Student: The target is an HTH cro/C1-type domain-containing protein from Actinomycetaceae.

Target sequence: MECSAAELILSKTLARHIRRRREELHKSQEQVALDAGIDRNHYQVIESGRSDRRSNNPLNPQLFTLVKIANALEWSAIDLLAEPLAYYQAASAGNTSTAVPTLPARRQPPR

Starting minibinder: NLPNLSPRARRVLRTARELGASPYILRFALEEIQDFEEEYGEEADEEEEEEFLEQLLAIIREVVARARRARRARRAR

Structure prediction before any mutation:
């Protein structure tokens, strides 16, 4: 079954969001996979934005996998997903907003 | 500001704007192009760039077509 353009956009923007945060933290892909407790090869596939390196099908990671990655990136799952989901919404609902949405809520510092 | 976008990349962004892609979709397209340039730099093969840009434009066309269908459906009710 062919994936939708909105699902491709979500997968690619999620992958980009993950990669940019990892680079901001100066971590390798191996380090983030270790911190998240997931297989290194699985992490690399997630960061590619595809379900399979041989195809352009979007990756759909399980919820707990996303939470583990977010925590390894010193983010909440909300921090990880807010911007990618905004791209998904724009692609799937025909949203005609002329403004880029405001930045999602930042991670709160510990008390 | 990316003054060194290739002429083909600039054309894709212009085409997307002319098709009526939303600001989010235009931002998506720009970021995909930026990532392509960062990953390959100035050494990108012309065939690799053309294939990438064709796939990107196909995604954009599908999104725009879906948005137009949704607007027609809302007007028809």
């Amino acid at each position: 079954m062919e994936c939708s353009a909105a699902e491709l956009i979500l997968s690619k923007t999620l992958a980009r969001h993950i990669r940019r945060r990892r680079e901001e933290l100066h971590k390798s892909q191996e380090q983030v996979a270790l911190d998240a407790g997931i297989d290194r090869n699985h992490y690399q596939v997630i960061e590619s934005g595809r379900s399979d390196r041989r195809s352009n099908n979007p990756l759909n990671p399980q919820l707990f996998t996303l939470v583990k990655i977010a925590n390894a990136l010193e983010w909440s799952a909300i921090d990880l997903l807010a911007e990618p989901l905004a791209y998904y919404q724009a692609a799937s609902a025909g949203n005609t907003s002329t403004a880029v949405p405001t930045l999602p809520a930042r991670r709160q510092p510990p008390r | 500001n990316l003054p060194n976008l290739s002429p083909r990349a600039r054309r894709v962004l212009r085409t997307a704007r002319e098709l009526g892609a939303s600001p989010y979709i235009l931002r998506f397209a720009l970021e995909e192009i930026q990532d392509f340039e960062e990953e390959y730099g100035e050494e990108a093969d012309e065939e690799e760039e053309e294939e990438f840009l064709e796939q990107l434009l196909a995604i954009i066309r599908e999104v725009v077509a879906r948005a137009r269908r949704a607007r027609r459906a809302r007007r028809a009710r």

All structures and outcomes here come from computational prediction, so real binding may differ.

The first candidate changes I to T at position 59, where the binder's isoleucine rests against target L8 and I9. Does this make it a weaker binder?

Tutor: No, predicted binding is about the same, and the starting design remains the parent sequence. T59 keeps target I9 and trades L8 for A5. This pose seems to tolerate a smaller, more polar side chain there.

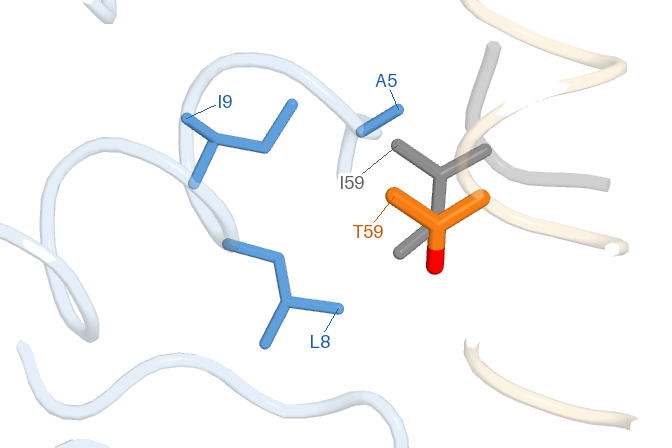
I to T at position 59 near target A5, L8 and I9, with the old side chain gray, the new one orange and target residues blue. Only one of the repeated predictions is pictured each time, with dashes for its possible hydrogen bonds; the text goes by what most predictions agree on, which may be fewer bonds.

Student: Take E to Y at position 31, D to S at 45 and I to T at 59. Binder E31 forms salt bridges with target R16 and R20, I59 touches L8 and I9, and D45 has no steady contact. Can these mutations be regarded as beneficial?

Tutor: No, they are predicted to be inconsequential, so the parent sequence stays. Y31 lies against both arginines, T59 meets A5 and I9, S45 stays free, and binder A67 gains target G94. Ring packing may make up for the lost charge pairing.

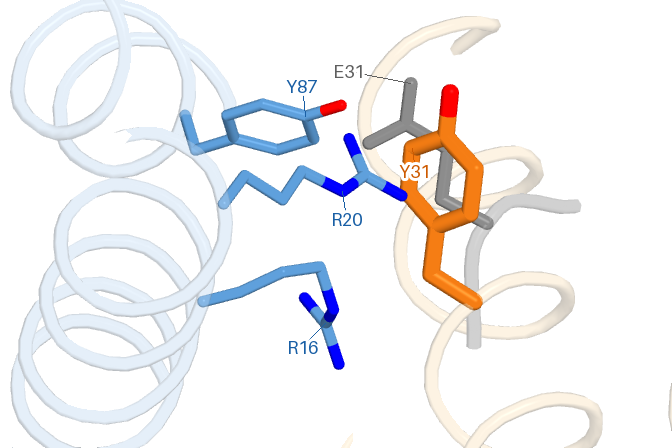
E to Y at position 31, with target R16, R20 and Y87.

Student: Binder F28 sits among target I9, K12, T13 and Y87. By your best estimate, does F to L at position 28 strengthen, weaken or preserve binding?

Tutor: It weakens it greatly, by this estimate. No reliable pose emerges. Leucine is still hydrophobic, but probably cannot fill the space the flat ring occupies.

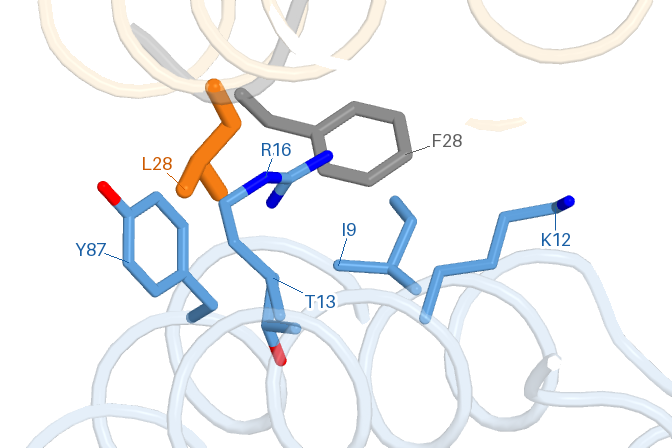
F to L at position 28 on the parent's pose, with target I9, K12, T13 and Y87.

Student: Consider V to I at position 12, D to E at 35 and I to E at 59. Binder V12 has no steady contact, D35 pairs with target R16 and R19, and I59 touches L8 and I9. Is this a weaker binder?

Tutor: Yes, far weaker in the prediction, with no dependable placement. A charge against hydrophobic L8 and I9 could be costly, as could lengthening the acid at 35, but the effects cannot be separated.

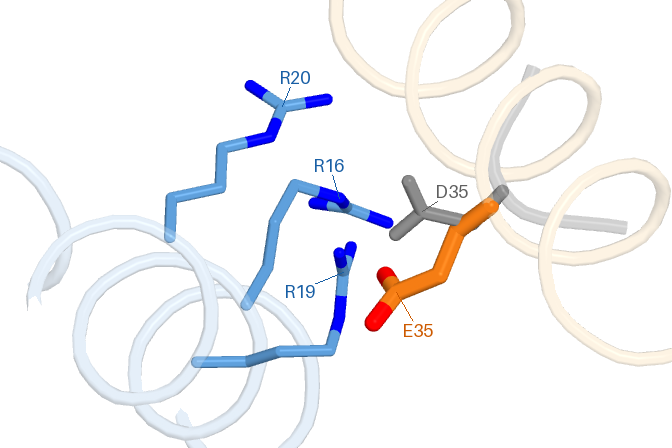
D to E at position 35 on the parent's pose, with target R16, R19 and R20.

Student: What about D to P at position 35, E to D at 38 and R to N at 71? Binder D35 bridges target R16 and R19, E38 grazes R19, and R71 makes no lasting contact. Are these beneficial?

Tutor: No, they are predicted to be highly detrimental, leaving the pose uncertain. Proline removes the charge and tends to disrupt helices, so it is a plausible but unproven cause.

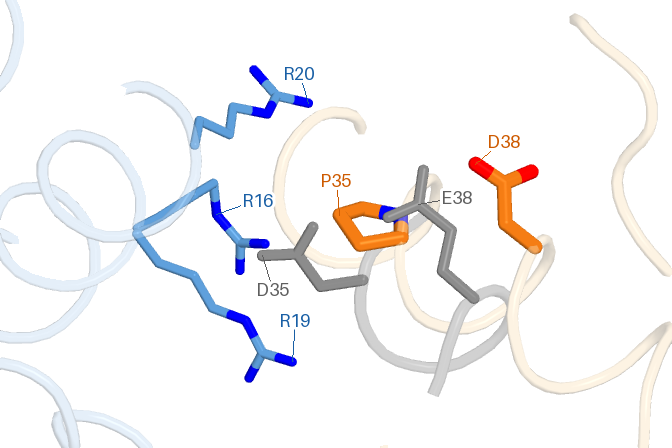
D to P at position 35 and E to D at 38, with target R16, R19 and R20.

Student: Now E to D at position 32, D to N at 35 and E to R at 62. Binder E32 touches target K12 and pairs with R16, D35 pairs with R16 and R19, and E62 touches A5. What is your estimate?

Tutor: Binding weakens, by this estimate. D32 pairs with K12 instead, while N35 touches R16 and hydrogen-bonds to R19. R62 keeps A5 and hydrogen-bonds to the target's C3 backbone. Binder E39 gains a salt bridge to R19, but E31 loses its bridge to R20. Reduced charge pairing around R16 may outweigh the gains.

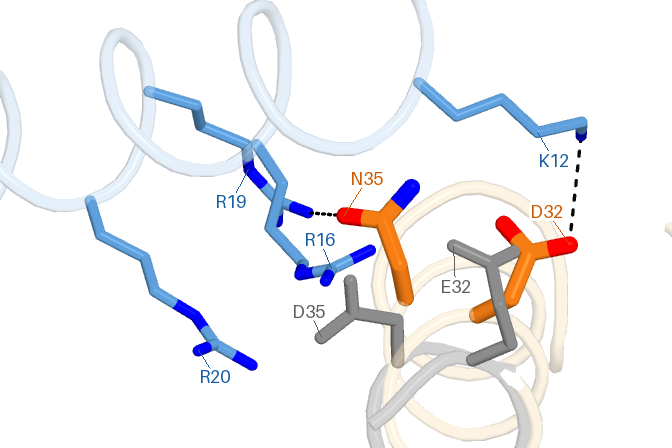
E to D at position 32 and D to N at 35, with target K12, R16, R19 and R20.

Student: Take Y to F at position 24, E to L at 62 and V to F at 63. Binder Y24 touches target A86, Y87, A90 and P101, E62 touches A5, and V63 touches A91. Do these make a weaker binder?

Tutor: Yes, a much weaker one is predicted. The pose moves, F24 keeps only A86 and Y87, L62 hardly reaches A5, and F63 meets I9, A90 and A91. Binder I25 loses A91 and F28 loses K12. The bulky F63 may push its neighbors out of place.

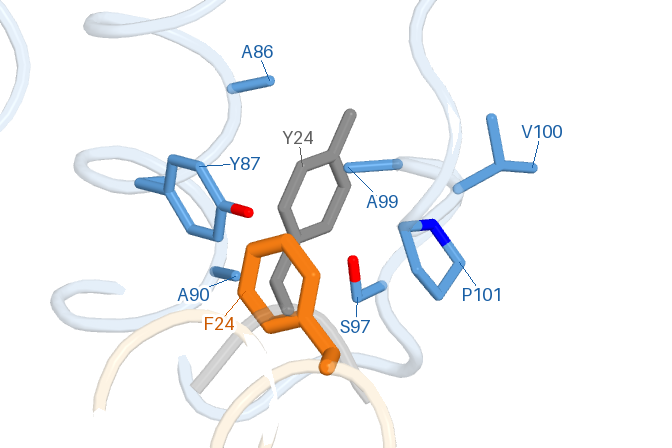
Y to F at position 24, with target A86, Y87, A90 and P101.

Student: Can P to L at position 23, E to I at 31 and V to F at 63 be considered beneficial? Binder P23 has no steady contact, E31 pairs with target R16 and R20, and V63 touches A91.

Tutor: No, they are expected to be very detrimental, and no convincing complex forms. Isoleucine offers the arginines neither charge nor a ring, and F63 may crowd the interface, though neither is tested alone.

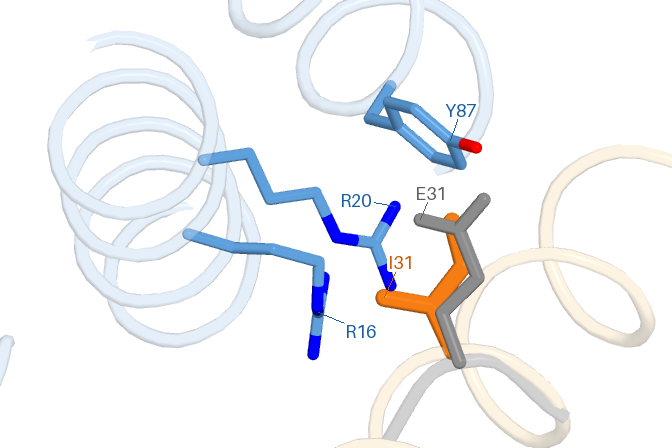
E to I at position 31 on the parent's pose, with target R16, R20 and Y87.

Student: Consider R to H at position 27, F to K at 28 and E to K at 32. Binder R27 leans on target Y87, F28 lies among I9, K12, T13 and Y87, and E32 engages K12 and R16. Is binding strengthened, weakened or preserved?

Tutor: Greatly weakened, by this estimate, with no trustworthy pose. The phenyl ring is gone, and the new lysines probably repel target K12 and R16.

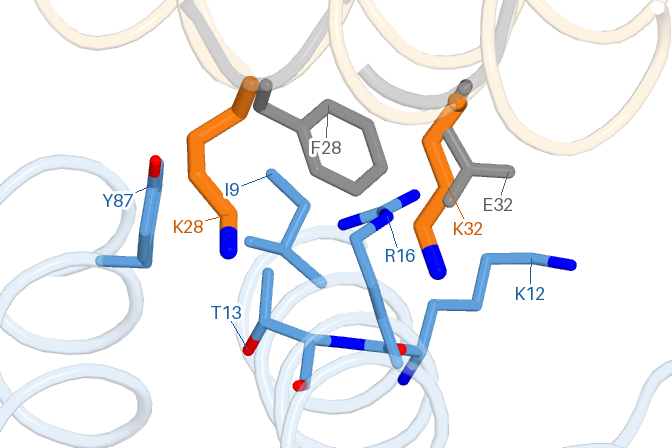
F to K at position 28 and E to K at 32 on the parent's pose, with target I9, K12, R16 and Y87.

Student: Do E to D at position 31, E to W at 62 and R to A at 74 make a weaker binder? Binder E31 bridges target R16 and R20, E62 touches A5, and R74 has no steady contact.

Tutor: Yes, predicted binding is weaker. In a shifted pose, D31 still touches R16 but pairs only with R20, W62 meets S4 and A5, and A74 remains free. The shorter acid may lack the reach for both arginines, or the tryptophan may displace the binder.

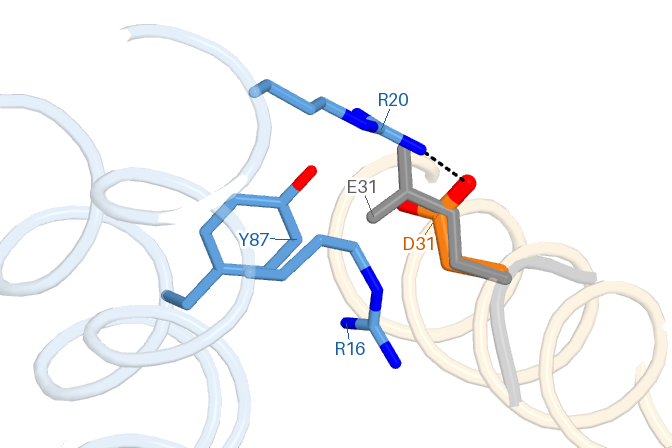
E to D at position 31 in the candidate's pose, with target R16, R20 and Y87.

Student: Are R to V at position 27, F to L at 28 and V to M at 63 beneficial? Binder R27 touches target Y87, F28 touches I9, K12, T13 and Y87, and V63 touches A91.

Tutor: No, they are computed to be severely detrimental, with no reliable docking. Leucine at 28 does that alone, so we learn little about the other mutations.

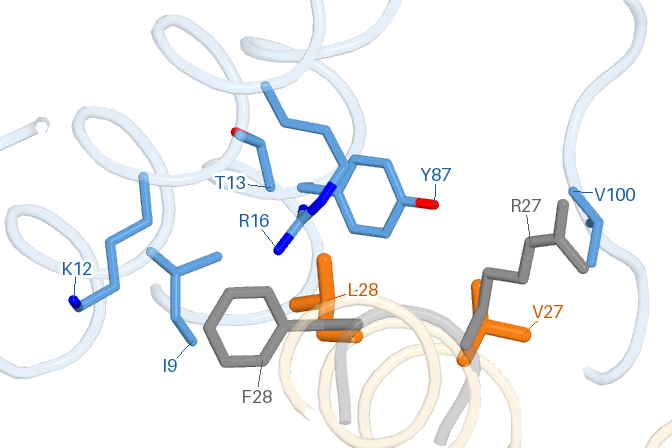
R to V at position 27 and F to L at 28 on the parent's pose, with target I9, K12, T13 and Y87.

Student: Take P to A at position 3, E to Y at 31 and E to D at 39. Of these binder residues, only E31 has steady contacts, its salt bridges to target R16 and R20. What is your estimate?

Tutor: Binding strengthens, by this estimate, and this candidate becomes the parent sequence. The pose shifts and Y31 lies against R16 and R20, while A3 and D39 make no steady contact. Tyrosine suits arginine's flat, charged end, but it also appears in an earlier neutral candidate, so the contacts do not explain the gain.

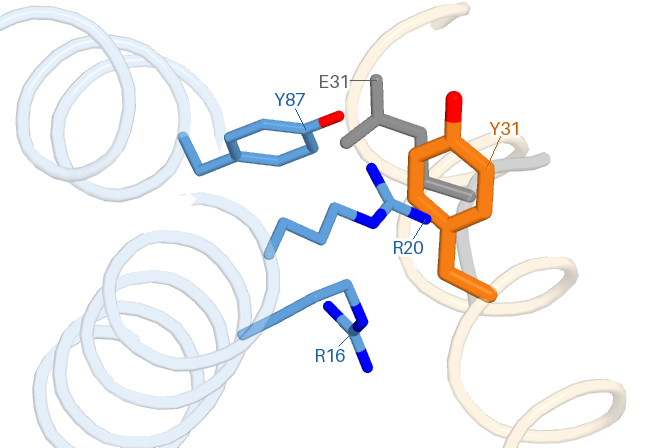
E to Y at position 31, with target R16, R20 and Y87.

Student: In this parent, F28 still touches target I9, K12, T13 and Y87. Does F to M at position 28 make a weaker binder?

Tutor: Yes, far weaker in the prediction, and the pose becomes uncertain. Flexible methionine apparently cannot replace a rigid, flat ring.

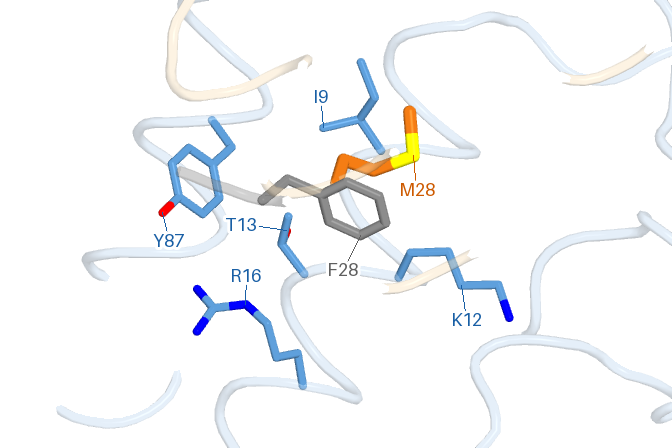
F to M at position 28, with target I9, K12, T13 and Y87.

Student: Binder D39 has no steady target contact. Can D to W at position 39 be regarded as beneficial?

Tutor: No, it is predicted to be detrimental. The pose moves and W39 only brushes target R19. A large ring probably gains little here, while a negative charge near a basic surface is lost.

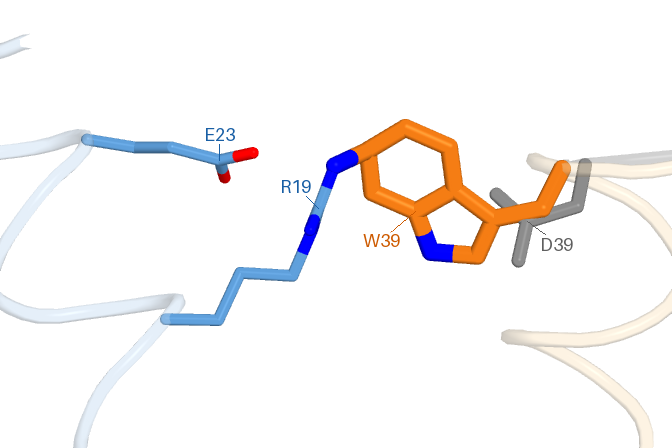
D to W at position 39 in the candidate's pose, with target R19 and E23.

Student: Binder Q55 also lacks a steady contact. Would Q to R at position 55 strengthen, weaken or preserve binding?

Tutor: It strengthens it, by this estimate, and joins the parent sequence. R55 rests on target P101, and binder L56 gains L103. The long side chain may help hold the target's C-terminal tail against the binder's third helix.

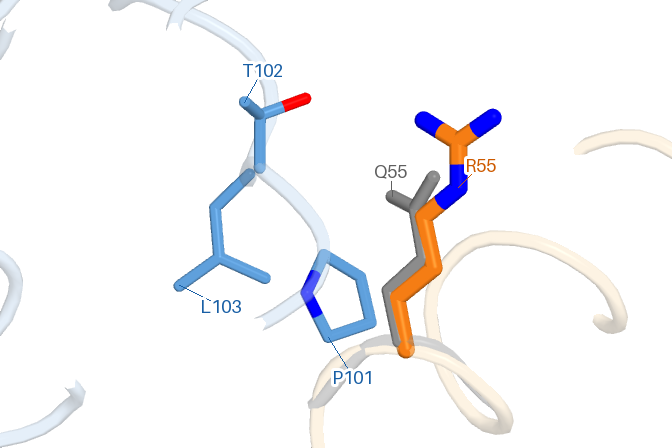
Q to R at position 55 in the candidate's pose, with target P101, T102 and L103.

Student: Binder I59 now touches target L8, V100 and L103. Does I to T at position 59 make this parent a weaker binder?

Tutor: Yes, predicted binding is much weaker. The pose shifts, T59 meets A5 and I9, and binder E62 touches A5 and hydrogen-bonds to its backbone. Binder E32, D35 and F36 lose target L103, R106 and P104, respectively. This mutation is neutral in the starting design, but isoleucine now seems to anchor the tail through hydrophobic packing.

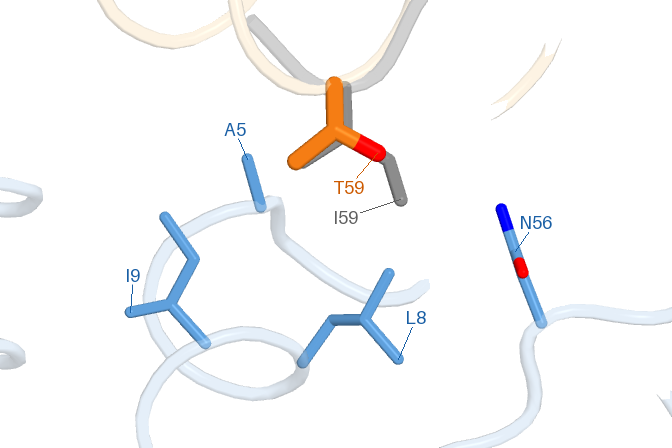
I to T at position 59 in the candidate's pose, with target A5, L8 and I9.

Student: Binder F36 rests on target P104. Is F to L at position 36 beneficial?

Tutor: No, it is expected to be detrimental. L36 makes no steady contact. Binder E32 loses L103, E38 its salt bridge to R106, and D39 its hydrogen bond to the R107 backbone. Aromatic rings pack well against proline, and this pairing probably steadies the tail.

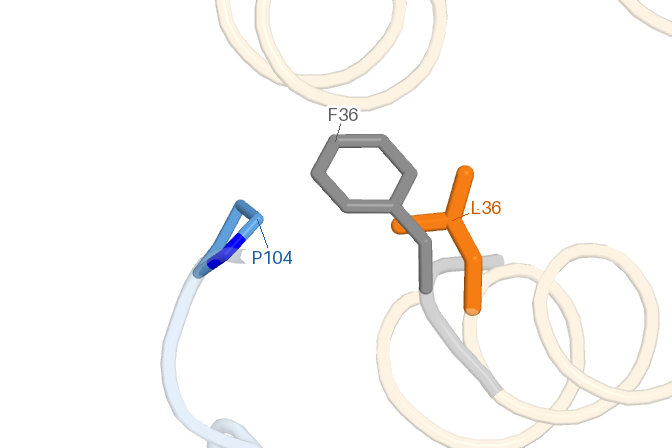
F to L at position 36, with target P104.

Student: What is your estimate for F to H at position 28, replacing the ring that touches target I9, K12, T13 and Y87?

Tutor: Binding weakens sharply, by this estimate, with no dependable pose. Histidine is flat, but probably too small and polar for this site.

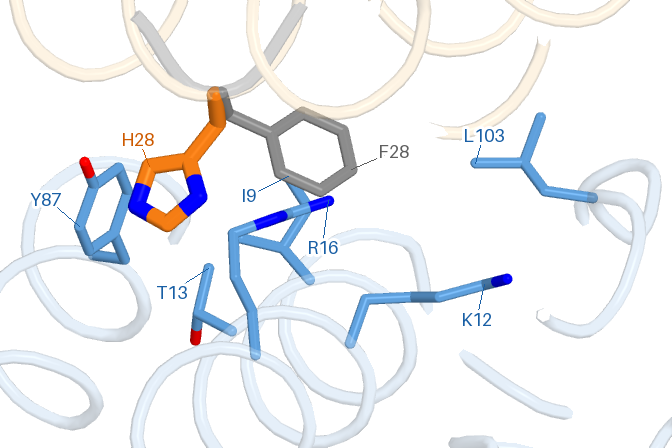
F to H at position 28 on the parent's pose, with target I9, K12, T13 and Y87.

Student: Consider F to L at position 28, R to K at 66 and A to T at 70. Binder F28 has those same partners, R66 touches and hydrogen-bonds to target T96, and A70 touches A93. Is this a weaker binder?

Tutor: Yes, far weaker as modelled, and it finds no convincing placement. Losing the phenyl ring is probably enough, leaving the other mutations hard to judge.

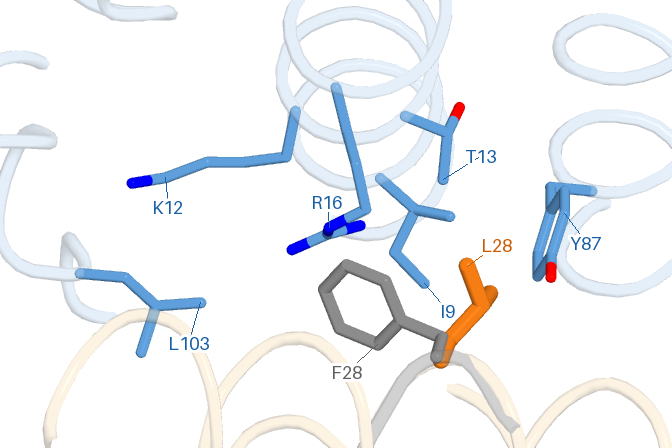
F to L at position 28 on the parent's pose, with target I9, K12, T13 and Y87.

Student: Which design is best overall?

Tutor: The parent sequence carrying P to A at position 3, E to Y at 31, E to D at 39 and Q to R at 55. Its predicted binding is far better than the starting design's, and its interface is modelled with confidence.

Final sequence: NLANLSPRARRVLRTARELGASPYILRFALYEIQDFEEDYGEEADEEEEEEFLERLLAIIREVVARARRARRARRAR

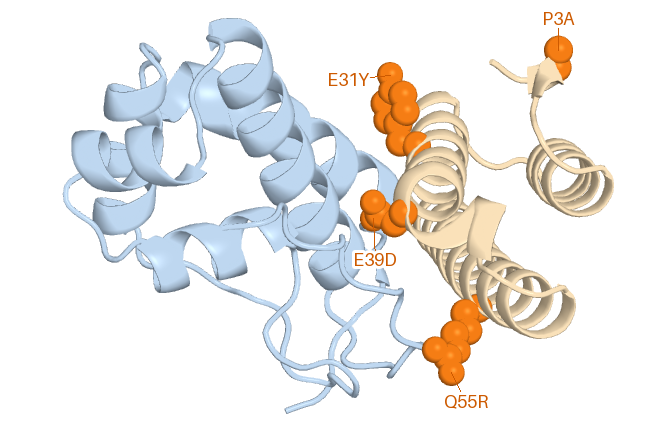
The final complex, with the target pale blue, the binder pale orange and side chains that differ from the start as orange spheres.

Student: What does this target want from a binder?

Tutor: Above all, the predictions favor phenylalanine at binder position 28, against target I9, K12, T13 and Y87. Nearby, Y24, I25, R27 and V63 cover the target helix spanning A86 to A91. The basic patch of K12, R16, R19 and R20 is matched by acids at binder positions 32 and 35, with tyrosine or glutamate at 31.

They also favor holding the target's tail, with arginine at 55 on P101, hydrophobic I59 against V100 and L103, and aromatic F36 on P104. Binder D35, E38, D39 and E43 supply negative charge to R106 and R107.

They disfavor leucine, methionine or histidine at 28, leucine at 36, tryptophan at 39 and, once the tail is engaged, threonine at 59. Lysines facing the basic patch, proline at 35 and bulky residues at 63 also look unfavorable, though these appear only alongside other mutations.